The target is large ribosomal subunit protein uL14c.

Target sequence: MIQPQTHLNVADNSGARELMCIRIIGASNRRYARIGDVIVAVIKEAIPNTPLERSEVIRAVVVRTCKELKRDNGMIIRYDDNAAVIIDQEGNPKGTRIFGAIARELRQKFAKIVSLAPEVL

Starting binder: GHHHDLSSRFHVDLEEKDGRLYLIAVLAEHAHRHHYPDDQVLTIDLNDVFPEEDDEEGDIRGVERVQAALYEFARRQQ

The two are predicted to dock like this:
């Protein structure tokens, strides 16, 4: 369950490696975030000498979650981690590559992110 | 040689108190000291910085305000 204080992996090559969620955008900051939600997060770990730095505050899209997702066909899917992709104000990914699988539910709102992913489940 | 990356010198965490969420930033070199009324710890009340209702532009401004506060805090420690 993704909520404030939850740590997430970064699924892109933006330079950040780990985030801590501080707010879920679009609702009360008490509810949990799901795939496709945008969060505000603090960078907890980053690659040296990149534009993104530890302690920097950013916006990100949740692309994987450990919480089970039940789809209309009865299939249940669960990812191995909680992960997010860092975005700019326009909603475009800051990185140029996505690592790992991401949820196909992202296609409607975040088509650019989906286009960079090696695998969409 | 020294890093020029000011923000890498922080320990940043969250604390919840009485239903309010606080971002706490401490410079790494100060992590073992007790507080006095000086500027060794930055505390940001996230409930004040971000809107109470859905407000996308307010959320973006909130991000900018937190970032600016962290940056200025780091700068003053030089």
């Amino acid at each position: 369950m993704i909520q404030p204080q939850t740590h997430l992996n970064v699924a892109d090559n933006s330079g950040a490696r780990e985030l801590m969620c501080i707010r879920i955008i679009g609702a009360s900051n008490r509810r949990y975030a799901r795939i496709g939600d945008v969060i505000v997060a603090v960078i907890k770990e980053a690659i040296p000498n990149t534009p993104l730095e530890r302690s920097e505050v950013i916006r990100a899209v949740v692309v994987r979650t450990c919480k089970e997702l039940k789809r209309d066909n009865g299939m249940i899917i669960r990812y191995d981690d909680n992960a997010a992709v860092i975005i700019d104000q326009e909603g475009n990914p800051k990185g140029t590559r996505i690592f790992g699988a991401i949820a196909r539910e992202l296609r409607q709102k975040f088509a650019k992110i989906v286009s960079l992913a090696p695998e969409v489940l | 040689g020294h890093h020029h990356d000011l923000s890498s010198r922080f320990h940043v965490d969250l604390e919840e108190k009485d239903g309010r969420l606080y971002l706490i930033a401490v410079l790494a070199e100060h992590a073992h000291r007790h507080h006095y009324p000086d500027d060794q710890v930055l505390t940001i009340d996230l409930n004040d910085v971000f809107p109470e209702e859905d407000d996308e532009e307010g959320d973006i401004r909130g991000v900018e305000r937190v970032q600016a506060a962290l940056y200025e805090f780091a700068r003053r420690q030089q």

All structures and effects on binding here are computed estimates, and none has been tested by experiment.

Problem: The first round makes L14F in the binder's first strand. What happens?

Solution: Computed binding goes down. Leucine lies against target P4, Q5, M20 and I22. Phenylalanine loses I22 and a backbone hydrogen bond to Q5, suggesting that the ring fits less well.

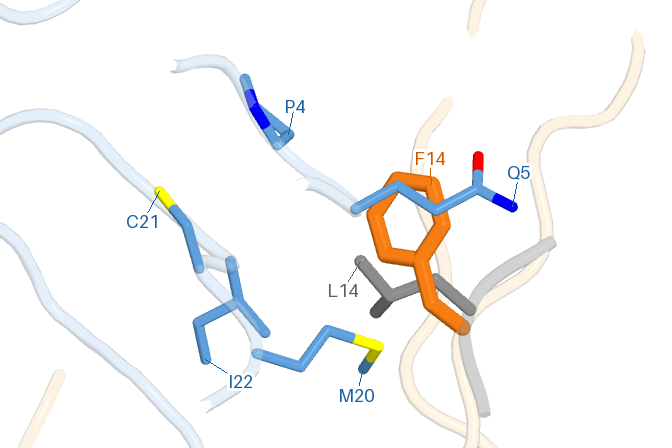
L14F beside target P4, Q5, M20, C21 and I22, with the old side chain gray, the new one orange and target residues blue. The close-ups each come from a single predicted structure, whose polar contacts are dashed; only those that persist from model to model count as bonds in the text.

Problem: What comes of combining D5Y and R9Q in the first helix with D13R in the first strand?

Solution: The calculation favors the trio, which becomes the parent sequence. Tyrosine removes a negative charge near target E53, plausibly easing repulsion. Before and after, binder position 9 has no steady contact and position 13 only grazes target M20. No single change can be credited.

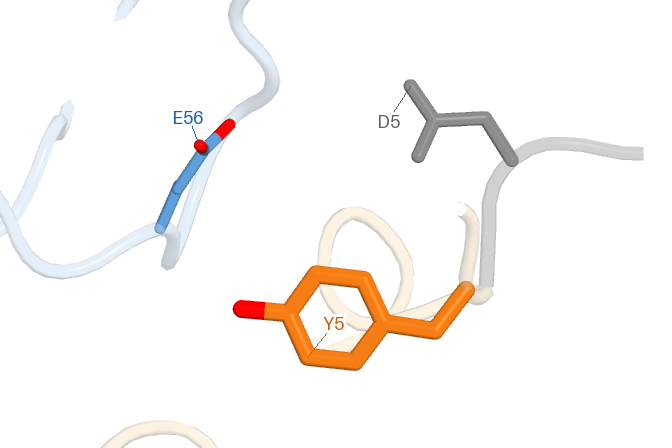
D5Y near target E56, with the old binder laid onto the new pose.

Problem: How does F10L, in the first strand, fare?

Solution: It is predicted to strengthen binding greatly and is carried forward. The backbone here keeps its hydrogen bond to target S55 and loses one to R54. These contacts do not explain the large gain.

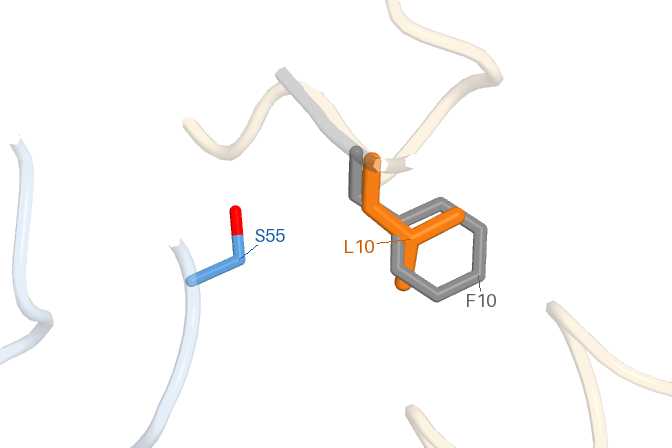
F10L beside target S55.

Problem: Does A25V, in the second strand, matter?

Solution: Computed binding is about level, so the parent sequence stays. Neither alanine nor valine makes steady contact with the target.

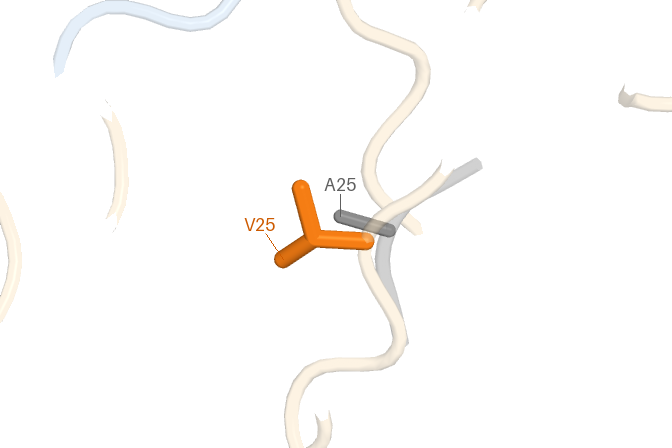
A25V, with no target residue close enough to draw.

Problem: What does D59I do in the second helix?

Solution: The calculation shows no real preference, and aspartate stays. Isoleucine gives up the salt bridge to target R23 but still rests against I25, so that charge pair appears dispensable.

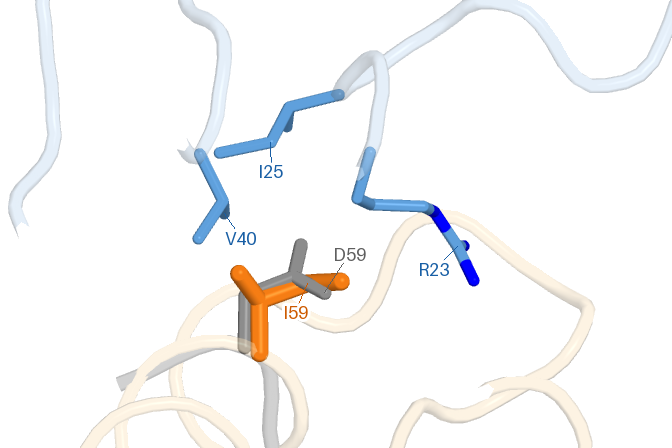
D59I beside target R23, I25 and V40.

Problem: This round combines S8W in the first helix, R13N in the first strand and F50E in a loop. What follows?

Solution: The set is predicted to impair binding severely and is dropped. In the parent sequence, S8 bonds through its backbone to target R54, R13 grazes target M20, and F50 lies against target R23 and V40. The variant cannot be placed reliably, so its contacts are unknown. Replacing a nonpolar ring with a charge beside V40 may hurt, but that change is not isolated.

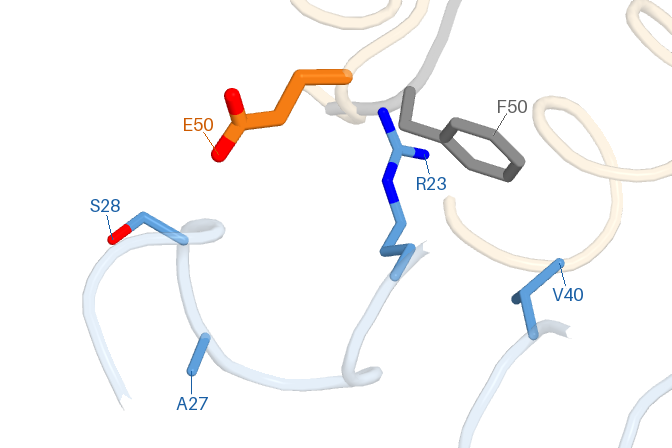
F50E with target R23, A27, S28 and V40.

Problem: What is the effect of L14V in the first strand?

Solution: The calculation disfavors it, and leucine remains. The shorter valine retains target Q5, M20 and I22 but no longer reaches P4. Taken with L14F, this suggests that leucine has the length and shape to span the whole, largely nonpolar patch.

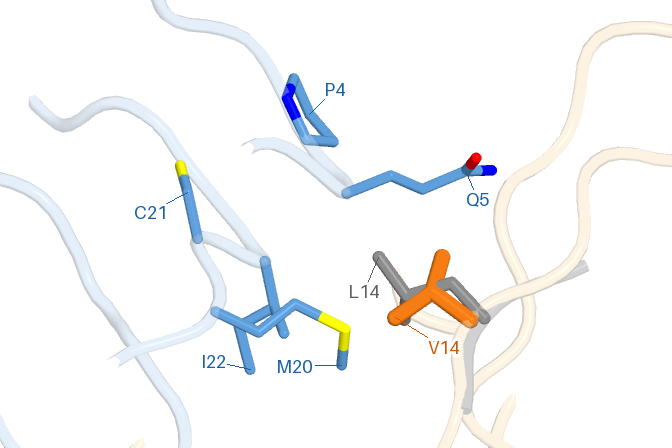
L14V beside target P4, Q5, M20, C21 and I22.

Problem: How do the loop changes P51W and D54Y fare with I60N in the second helix?

Solution: Computed binding falls sharply, and none is kept. In the parent sequence, these positions meet target R23, G26 and the R59/Q89 pair, respectively. The binder now sits differently: W51 lies against target I22, V42 and V57, both W51 and Y54 hydrogen-bond to target K44, and N60 moves to target Q5 and M20. Together, the changes seem to upset the original fit.

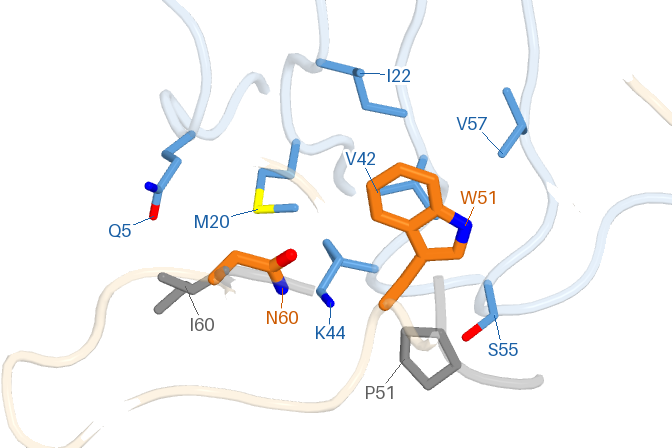
P51W and I60N with target Q5, M20, I22, V42, K44, S55 and V57, the old binder laid onto the new pose.

Problem: What about I60L alone, in the second helix?

Solution: Predicted binding hardly moves, and isoleucine stays. Leucine keeps target R59 but loses Q89, a contact that seems to matter little by itself.

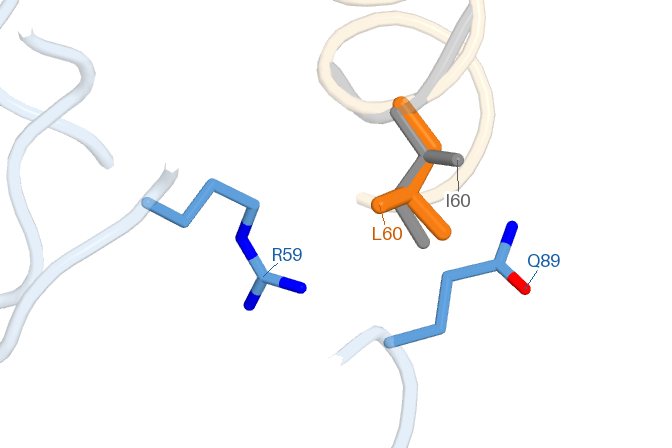
I60L beside target R59 and Q89.

Problem: How does the binder respond to E56W in its second helix?

Solution: Computed binding is much the same, so the change is not kept. A salt bridge to target R59 gives way to packing against I25, V38 and R59, perhaps an even trade.

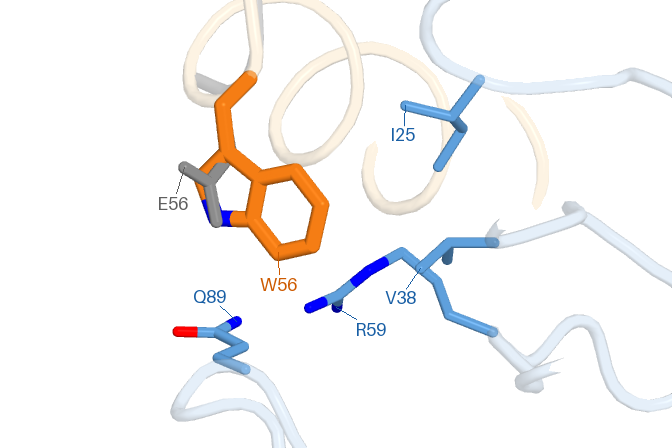
E56W beside target I25, V38, R59 and Q89.

Problem: Suppose L14F in the first strand accompanies D54N in the loop and L70F in the second helix. What then?

Solution: The combination is strongly disfavored by the calculation and is set aside. F14 again misses target I22, N54 leaves target G26 and only brushes R23, and F70 makes fuller contact with target V57. Hydrogen bonds to target E53 and Q89 also disappear. L14F probably contributes, given its result alone.

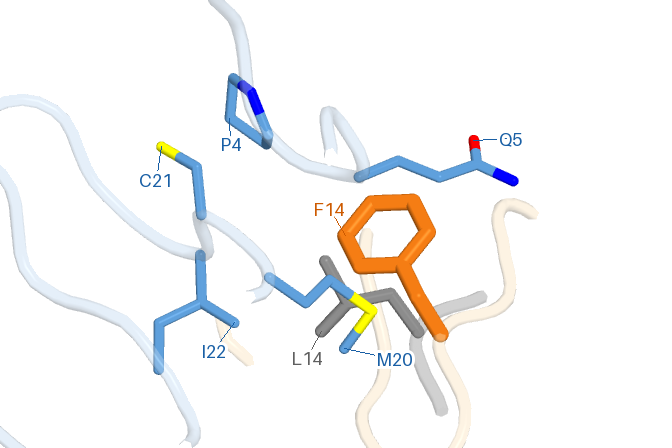
L14F beside target P4, Q5, M20, C21 and I22.

Problem: Does H3K, in the first helix, make a difference?

Solution: The calculation is indifferent, and the parent sequence stands. Both residues merely skim target E53, and lysine forms no salt bridge with it.

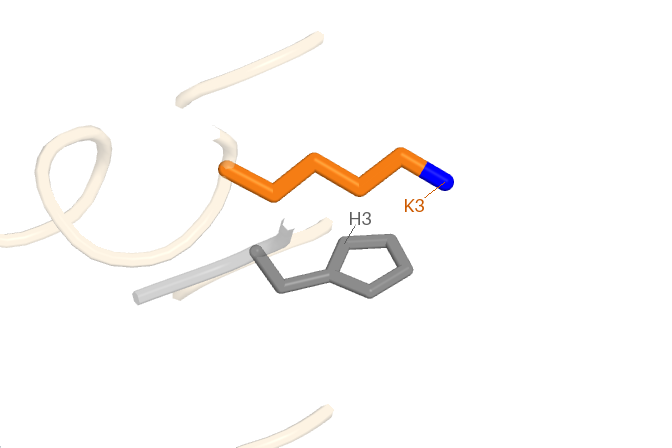
H3K, with no target residue near enough to show.

Problem: What happens with Y5F in the same helix?

Solution: Predicted binding holds steady, and tyrosine stays. Either residue hydrogen-bonds to target E53 through its backbone, so the hydroxyl appears unnecessary in this setting.

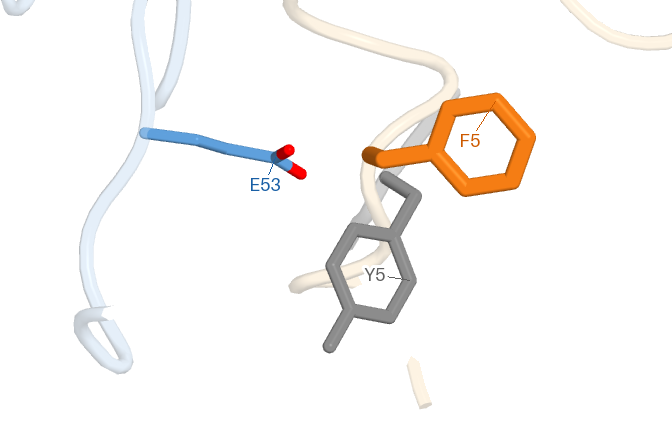
Y5F beside target E53.

Problem: This round joins L21M in the second strand, P51Y in the loop and D59F in the second helix. What is the result?

Solution: It is predicted to weaken binding greatly, and all three are discarded. Binder position 21 loosens its contact with target P4, and position 51 loses its backbone hydrogen bond to target R23. F59 trades the salt bridge for packing against target R23, I25 and V40. Since D59I loses that bridge at no evident cost, the cause may lie in the ring's bulk or the other changes.

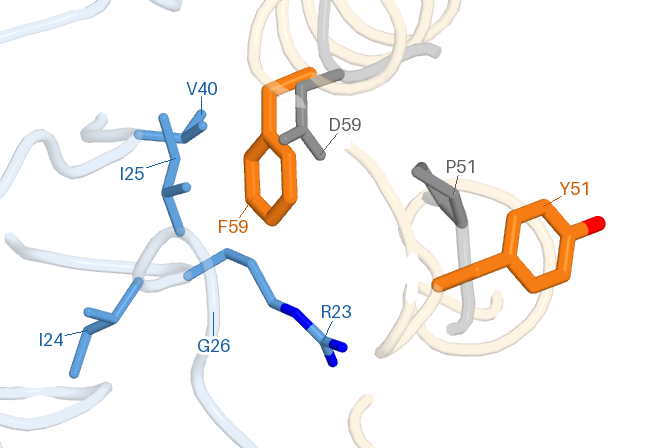
D59F and P51Y with target R23, I24, I25, G26 and V40.

Problem: What do E56M, D59S and I60V do together in the second helix?

Solution: Computed binding is essentially unchanged, and the parent sequence is retained. M56 meets target V38, S59 touches target I25 and hydrogen-bonds to target R59, and V60 preserves contact with target R59 and Q89. Both salt bridges vanish, again suggesting that neither is essential.

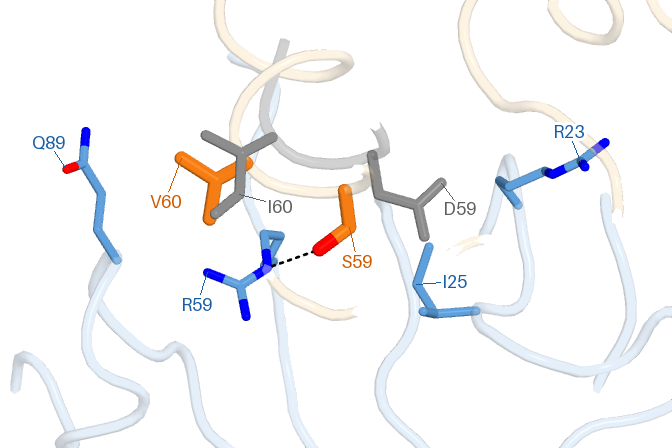
D59S and I60V with target R23, I25, R59 and Q89.

Problem: How does S7L, in the first helix, turn out?

Solution: Computed binding goes up, and the change is kept. Serine hydrogen-bonds to target E53 and the backbone of R54 while touching S55. Leucine lies along target E53, S55 and E56, with backbone hydrogen bonds to E53 and S55. Binder L6 and S8 gain backbone bonds to E53 as well. The larger side chain may cover the carbon-rich parts of these polar residues and help seat the helix.

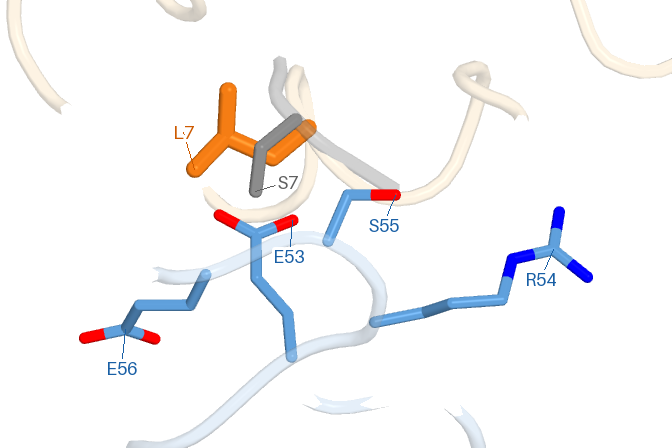
S7L beside target E53, R54, S55 and E56.

The best design carries D5Y, S7L, R9Q, F10L and D13R, and is predicted to bind far better than the start: GHHHYLLSQLHVRLEEKDGRLYLIAVLAEHAHRHHYPDDQVLTIDLNDVFPEEDDEEGDIRGVERVQAALYEFARRQQ

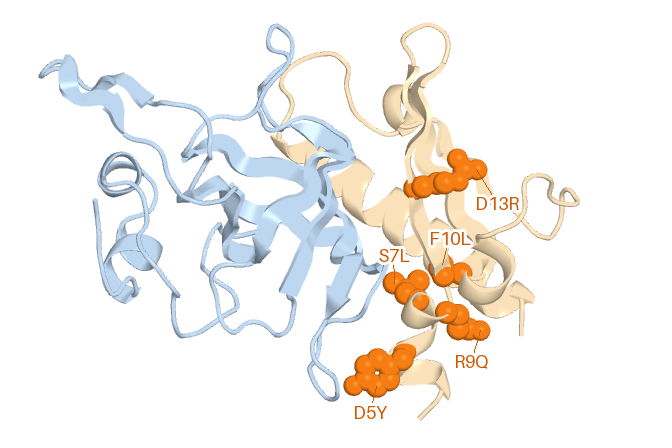
The final complex, with the target pale blue, the binder pale orange and side chains that differ from the start as orange spheres.

The predictions favor a binder whose backbone at positions 6 to 8 and 10 hydrogen-bonds along target E53 to S55. They prefer leucine at 7 and 10, and possibly an uncharged residue at 5, where tyrosine and phenylalanine do about equally well. At 14 they favor leucine, which spans target P4 to I22, over phenylalanine or valine.

The rest of the modeled interface rests on binder V12 against target V42, L21 against target P4, and F50 and P51 at target R23. In the second helix, nonpolar V63 and V66 cover target V57, while polar E64 and Q67 supply hydrogen bonds. None of these is varied alone, so their exact needs remain uncertain. Binder positions 56, 59 and 60 tolerate several side chains without predicted gain. The calculations argue against combinations that alter loop residues F50, P51 or D54: every one tried is strongly disfavored, though each also carries changes elsewhere.